# Editing a nanobody against a DUF1840 domain-containing protein

The target is a DUF1840 domain-containing protein from Pseudomonadota, and the sequence used here may be just one domain of it. The site lies on its helices and mixes nonpolar side chains with polar and charged ones.

Target sequence: MLYKFKSRATSDLIMLEPVGRRVLQIVGKAPDDAHGIITVEQIPAAIAALQKAVDEEEAGQAAPGDQAADGTAEEPREPSERIWLRQRVAPFIDMLQTSVAQGREVTW

Starting nanobody: EVQLVESGGGLVQPGRSLTLSCAASGFTSDISWSGWYRQAPGKQRELVAAIFRDKANYADSVKGRFTISRDNAKNSIYLQMNSLRPEDTALYYCAAVFESDYQLYWGQGTQVTVSS

Computed backbone of the complex, before any changes:
Amino acid sequence: MLYKFKSRATSDLIMLEPVGRRVLQIVGKAPDDAHGIITVEQIPAAIAALQKAVDEEEAGQAAPGDQAADGTAEEPREPSERIWLRQRVAPFIDMLQTSVAQGREVTW
Amino acid sequence: EVQLVESGGGLVQPGRSLTLSCAASGFTSDISWSGWYRQAPGKQRELVAAIFRDKANYADSVKGRFTISRDNAKNSIYLQMNSLRPEDTALYYCAAVFESDYQLYWGQGTQVTVSS
């Protein structure tokens, strides 16, 4: 299952459901809705929220998206095989920054 | 309390330059995201320029004429506006997010009027 984020300022950005769901939760949007929007006025807050989540993970707080979601305890992959939140959200932050600079919203 | 205060606005003739400044007070950390918005009468507020992670981005209407910068030591954000045009007339707002709390803050705005 995939999320497709669109902006007239950039090419489309595709995320797998775990990452896309996490990103939308961080920015305060409902990932279960069929469609959504981050308006130009909302983009600075979205960037800030993503950066805050990155900083919390790197300060040693457990990121919620790194835990098993189905209630079974599964060991995560080795740290060298896991992508930290900074790397996972970087393309989305770049999309948001480019979009706000050109006055374009981001949709999905 | 964190406050952003803009200065440097005024009345200028077309083709001239202005520098806007935005001074932050009441906080203890570096700026994470920063930008300048403007709002002309009867129009929606639009982003003019932004800095995030040392990368600047500009609205097409100002690209090549405006330059955003920041000085983290002074907690200040600047907008250099060159080759000003009458359509640049607007109330200019500073906006920033700080690393201490990751909250979005707005200034009160400074008026820029470009007229013959």

All structures and outcomes here are model predictions, so experiments might show different effects on binding. Residues are numbered sequentially along each chain, not by an antibody scheme. Target residues are always marked as such, and all others belong to the nanobody, either to its binding loops (CDR1, CDR2 and CDR3) or to its framework.

Each variant is made from the running best and compared with it. At first that is the starting design, which has no reliable placement on the target.

## I51Y/V97E/L104I

Combining I51Y in CDR2 with V97E and L104I in CDR3 gives a variant that ranks worse. Neither design is placed reliably, so contacts cannot explain the result, and no single edit can be blamed. The starting design stays.

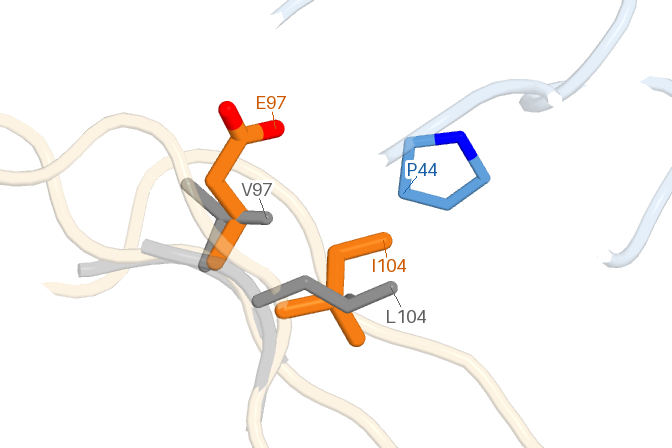
V97E and L104I near target P44, with the old binder laid onto the new pose, old side chains in gray, new ones in orange and target residues in blue. These views use one predicted model apiece and draw its polar contacts as dashes; the description keeps to bonds found in a majority of the models.

## F52L

F52L in CDR2 is predicted to improve binding and becomes the running best. The nanobody now takes a defined position, with L52 resting against target I47. Leucine is still hydrophobic but smaller than phenylalanine, so it may fit this spot more easily than a rigid ring.

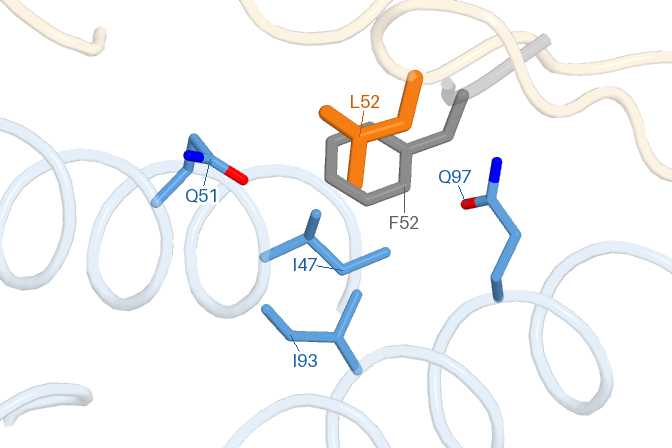
F52L with target I47, Q51, I93 and Q97.

## E99T

With E99T in CDR3, predicted binding is improved, and the edit is carried forward. E99 holds a negative charge close to the negative target D55, whereas neutral threonine only grazes that residue. Relief of repulsion is the likely benefit, and it comes despite the loss of a salt bridge between R53 and target D55.

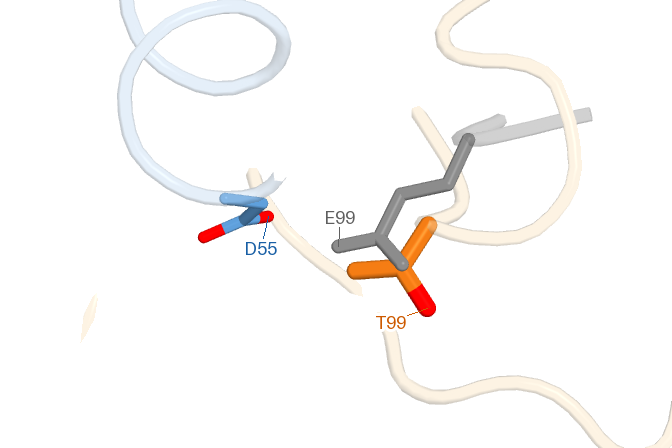
E99T beside target D55.

## D30G/N57I/Y102L

D30G/N57I/Y102L outperforms the running best in silico, and all three edits are kept. Position 30 in CDR1 makes no steady target contact before or after, while position 57 in CDR2 lies against target Q97 as either asparagine or isoleucine.

The clearest change is in CDR3. Y102 contacts target Q51, K52 and D55, with a hydrogen bond to the last, whereas L102 covers target A48, A49 and K52. Alanine methyl groups and the hydrocarbon stem of lysine are natural partners for leucine. Elsewhere, S32 now meets target A48, and R53 touches target Q51 and regains its salt bridge to target D55. This variant alone cannot divide the credit among its edits.

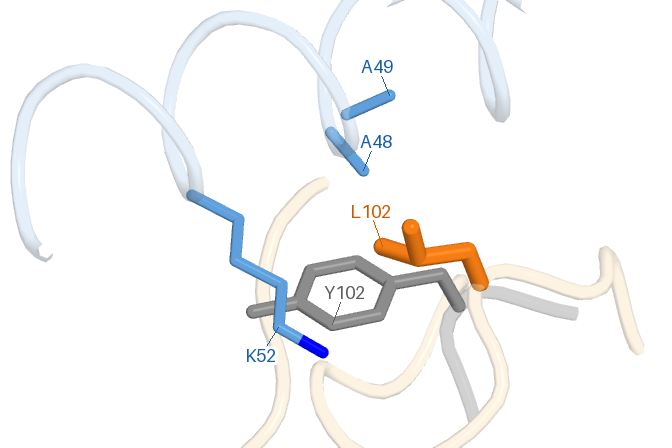
Y102L with target A48, A49 and K52, the old binder laid onto the new pose.

## L104H

L104H in CDR3 is predicted to impair binding, so leucine stays. Both side chains sit against target P44, and T99 even gains contact with target K52. The contacts do not explain the loss, though polar histidine may be a poorer partner for the nonpolar proline ring.

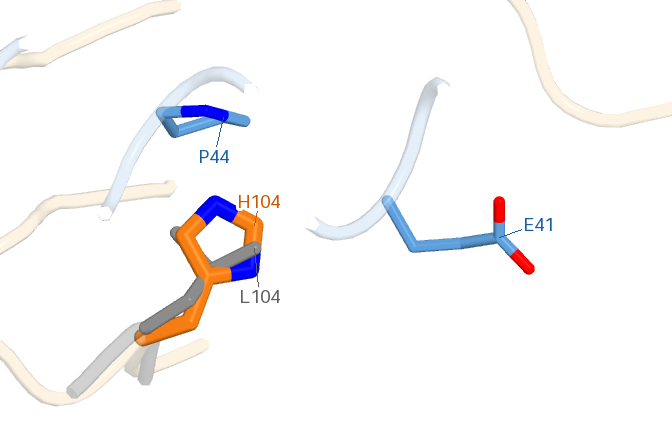
L104H with target E41 and P44.

## S32E/W33L/L52N

S32E/W33L/L52N, spanning CDR1 and CDR2, ranks far worse and is dropped. In the running best, S32 touches target A48, W33 lies against target P44 and I47 and hydrogen-bonds to target Q97, and L52 meets target I47 and Q51. After the edits, the nanobody can no longer be placed reliably. Added charge, a lost aromatic ring and added polarity could each disturb this largely nonpolar patch, but their effects cannot be separated.

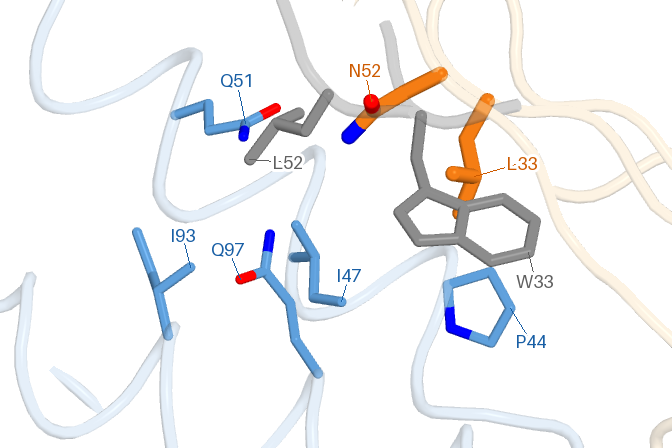
W33L and L52N with target P44, I47, Q51, I93 and Q97.

## L52M

Predicted affinity decreases with L52M, and leucine is retained. Methionine reaches the same target residues, I47 and Q51, so the contacts offer no explanation. Possibly its flexible, unbranched chain fills the space less snugly.

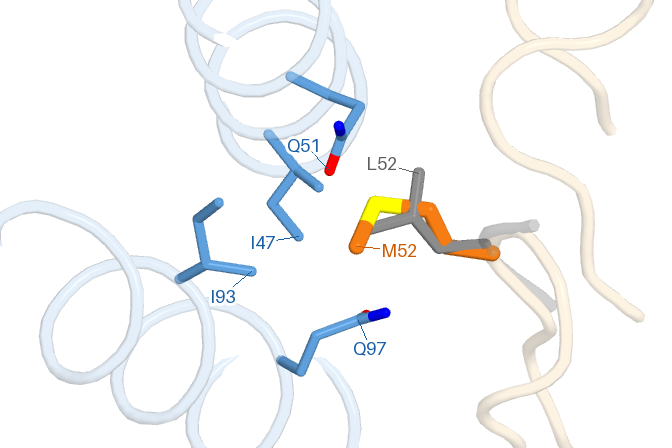
L52M with target I47, Q51, I93 and Q97.

## L102Y

L102Y, which restores the original tyrosine, underperforms in silico. Tyrosine keeps contact with target K52 and hydrogen-bonds to target D55, but leaves target A48 and A49. Other contacts go too: S32 with target A48, L52 with target I47, and R53 with target Q51. This reversal isolates position 102, suggesting that leucine contributes to the earlier gain and that its packing is worth more than the hydrogen bond. L102 stays.

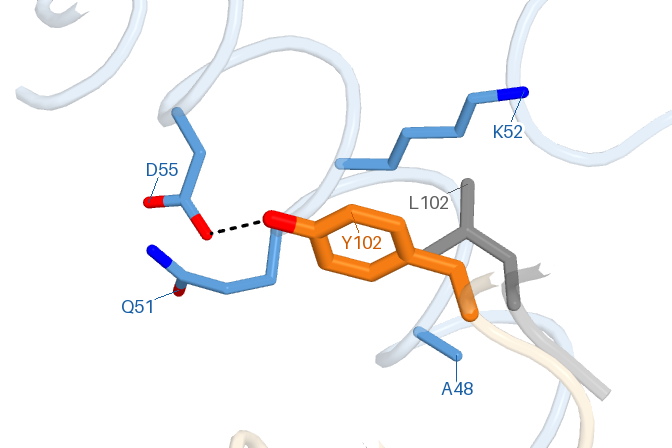
L102Y with target A48, Q51, K52 and D55, the old binder laid onto the new pose.

## V97D

V97D in CDR3 sharply reduces predicted binding and is discarded. Valine nestles against target P44, A45 and A48, while aspartate only skims target A45. Burying a carboxylate on such a nonpolar surface is costly, which probably explains why the pose shifts.

In the new pose, W33 meets target A45, and Y37 touches target E41 and hydrogen-bonds to the backbone of target V40. However, S32 leaves target A48, and W33 loses both target I47 and its hydrogen bond to target Q97. New contacts need not mean a better design.

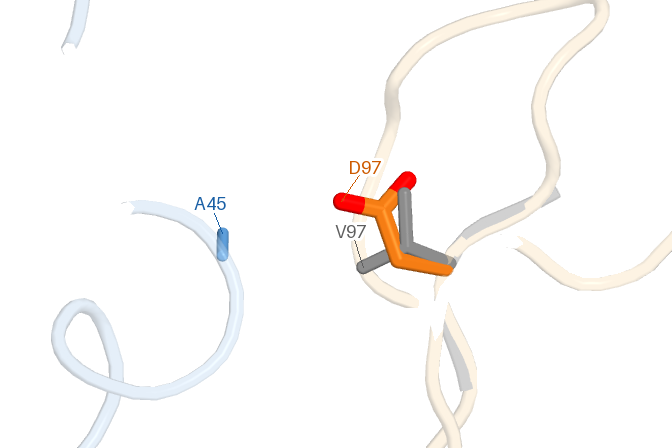
V97D near target A45, the old binder laid onto the new pose.

## L102H

L102H ranks far worse, leaving the running best as it is. Where leucine spans target A48, A49 and K52, histidine holds only target A49, and S32 also parts from target A48. A flat, polar ring appears poorly suited to covering these alanines.

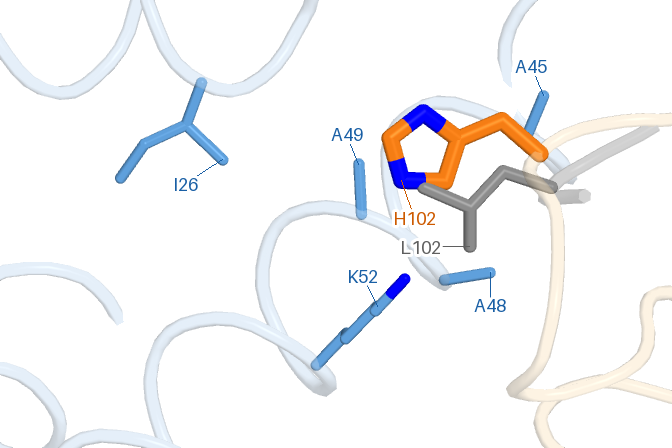
L102H with target I26, A45, A48, A49 and K52.

## R53T

Predicted binding is essentially unchanged by R53T in CDR2, and the edit is not adopted. Threonine preserves the contact with target Q51, but has neither arginine's salt bridge to target D55 nor its like charge near target R86. The lost attraction and lost repulsion may cancel, or both may be weak.

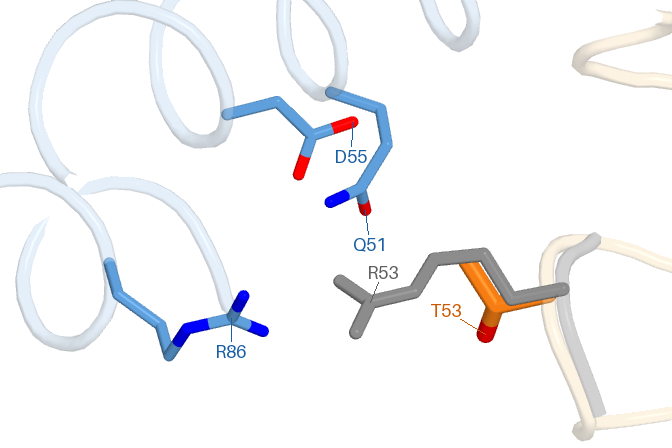
R53T with target Q51, D55 and R86.

## L52P

L52P is predicted to impair binding severely and is set aside. Proline touches target Q97 instead of target I47 and Q51. S32 also loses target A48, and W33 loses its hydrogen bond to target Q97. Because proline restricts the backbone, it may reshape CDR2 and disturb neighbouring CDR1.

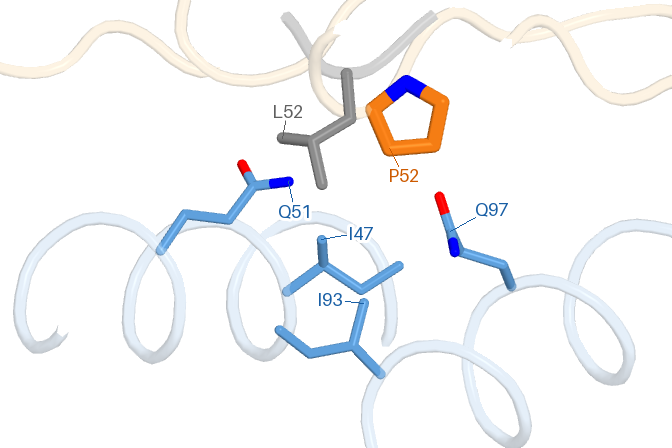
L52P with target I47, Q51, I93 and Q97.

## S100A

S100A in CDR3 ranks about the same, so serine remains. Either residue only brushes target K52, and T99 gains packing against that lysine without evident benefit. The serine hydroxyl seems to contribute little.

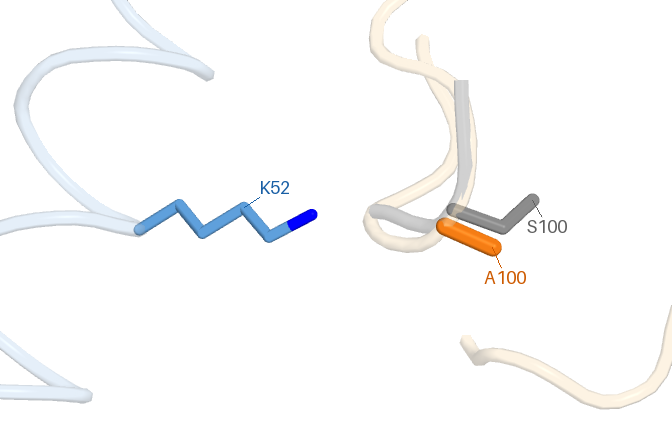
S100A beside target K52.

## L102P

With L102P, predicted binding is reduced, and the running best stands. Leucine's contacts with target A48, A49 and K52 give way to a glancing touch on target A45, and S32 loses target A48. Proline probably lacks the reach to cover this patch, and may also constrain the loop.

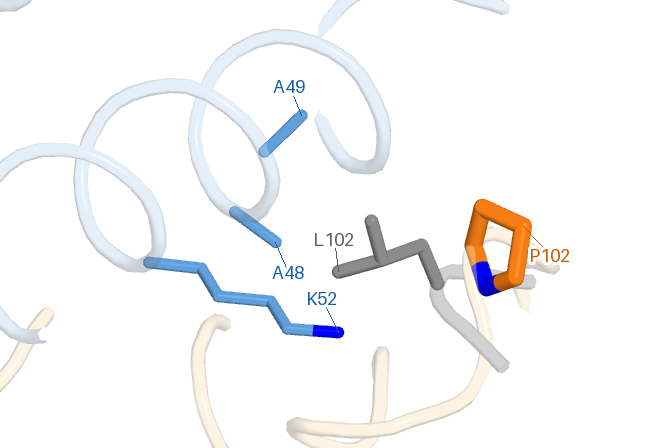
L102P with target A48, A49 and K52.

## A50Q/L52N/L104V

A50Q/L52N/L104V underperforms by a wide margin in silico and is not kept. In CDR2, A50 hardly reaches target Q97, whereas Q50 lies against it and hydrogen-bonds to its side chain and backbone. N52 retains target I47 but loses target Q51, and V104, like leucine, contacts target P44.

Meanwhile, W33 loses its hydrogen bond to target Q97, and framework L47 leaves target A101. Q50 may compete with W33 for the same partner. L52N is also suspect, having appeared in another large loss, but it is never tested alone.

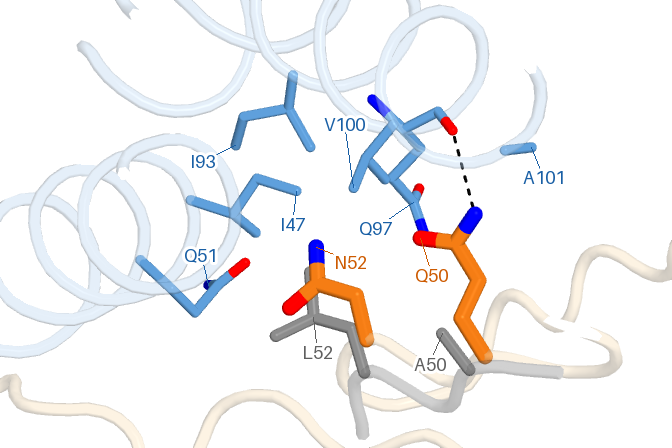
L52N and A50Q with target I47, Q51, I93, Q97, V100 and A101.

## L102Q

L102Q decreases predicted affinity, so leucine is kept. Glutamine still contacts target A48 and K52, but replaces the packing against target A49 with a hydrogen bond to its backbone. S32 loses target A48, and V97 loses target A45. As with tyrosine, a hydrogen bond apparently does not repay the lost packing.

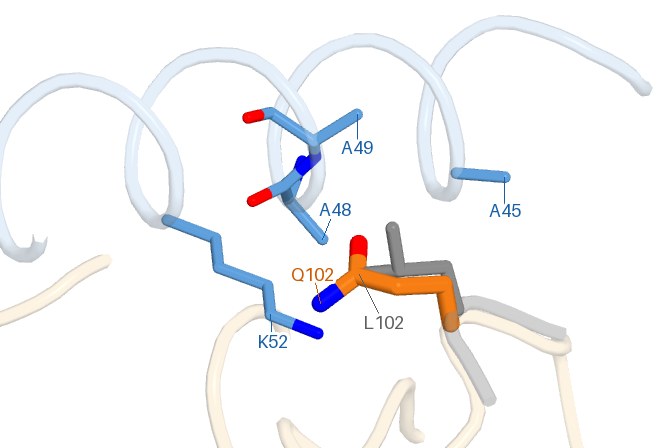
L102Q with target A45, A48, A49 and K52.

## R53W

R53W ranks worse, and arginine stays. Tryptophan keeps target Q51 and adds packing against target V54, R86 and I93, while S32 gains a hydrogen bond to target Q51. The salt bridge to target D55 disappears, but R53T loses that without penalty. The contacts therefore leave the result unexplained, although the bulky ring may be hard to accommodate.

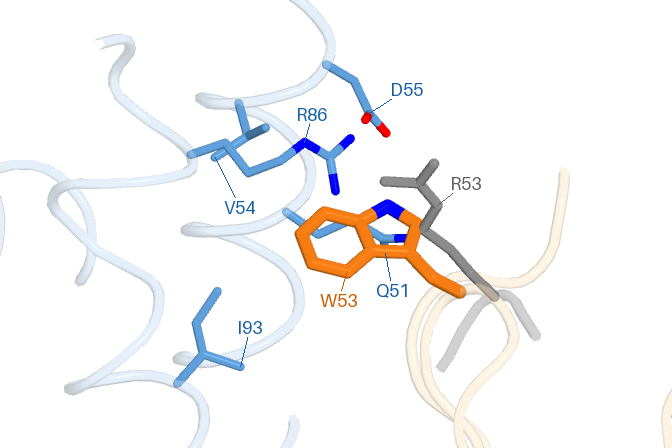
R53W with target Q51, V54, D55, R86 and I93.

## The final design: D30G/F52L/N57I/E99T/Y102L

The overall best design carries D30G/F52L/N57I/E99T/Y102L. It ranks far better than the start, and its interface is predicted with confidence.

Final sequence: EVQLVESGGGLVQPGRSLTLSCAASGFTSGISWSGWYRQAPGKQRELVAAILRDKAIYADSVKGRFTISRDNAKNSIYLQMNSLRPEDTALYYCAAVFTSDLQLYWGQGTQVTVSS

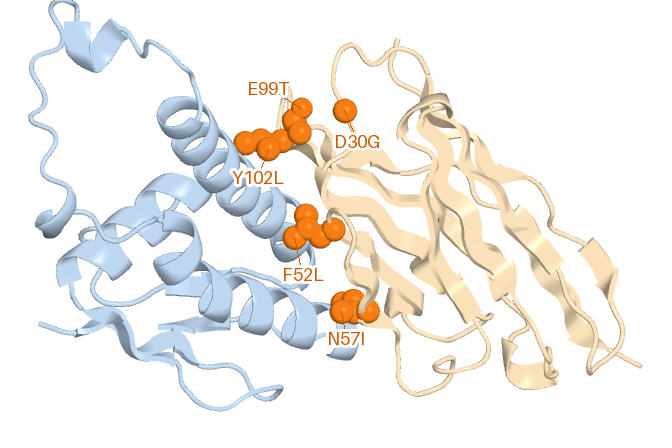
The whole final complex, with the target in pale blue, the binder in pale orange and side chains that differ from the start as orange spheres.

## What this target wants from a binder

The predictions favor aliphatic side chains along the helical surface formed by target P44, A45, I47, A48 and A49. In CDR3, these are V97, L102 and L104. Leucine outranks tyrosine, histidine, proline and glutamine at position 102. At position 52 in CDR2, facing target I47 and Q51, it outranks phenylalanine, methionine and proline.

Around this core, S32 meets target A48, W33 links target P44 and I47 with target Q97, I57 rests on target Q97, and framework L47 covers target V100 and A101. None of these positions is tested alone. At position 99, the predictions prefer neutral threonine, whose backbone hydrogen-bonds to target K52 in the final design. Position 53 tolerates threonine, and position 100 tolerates alanine.

The predictions disfavor negative charge at positions 97 and 99, histidine at 102 and 104, proline at 52 and 102, and tryptophan at 53. Across these variants, they favor preserving nonpolar packing over trading it for extra hydrogen bonds.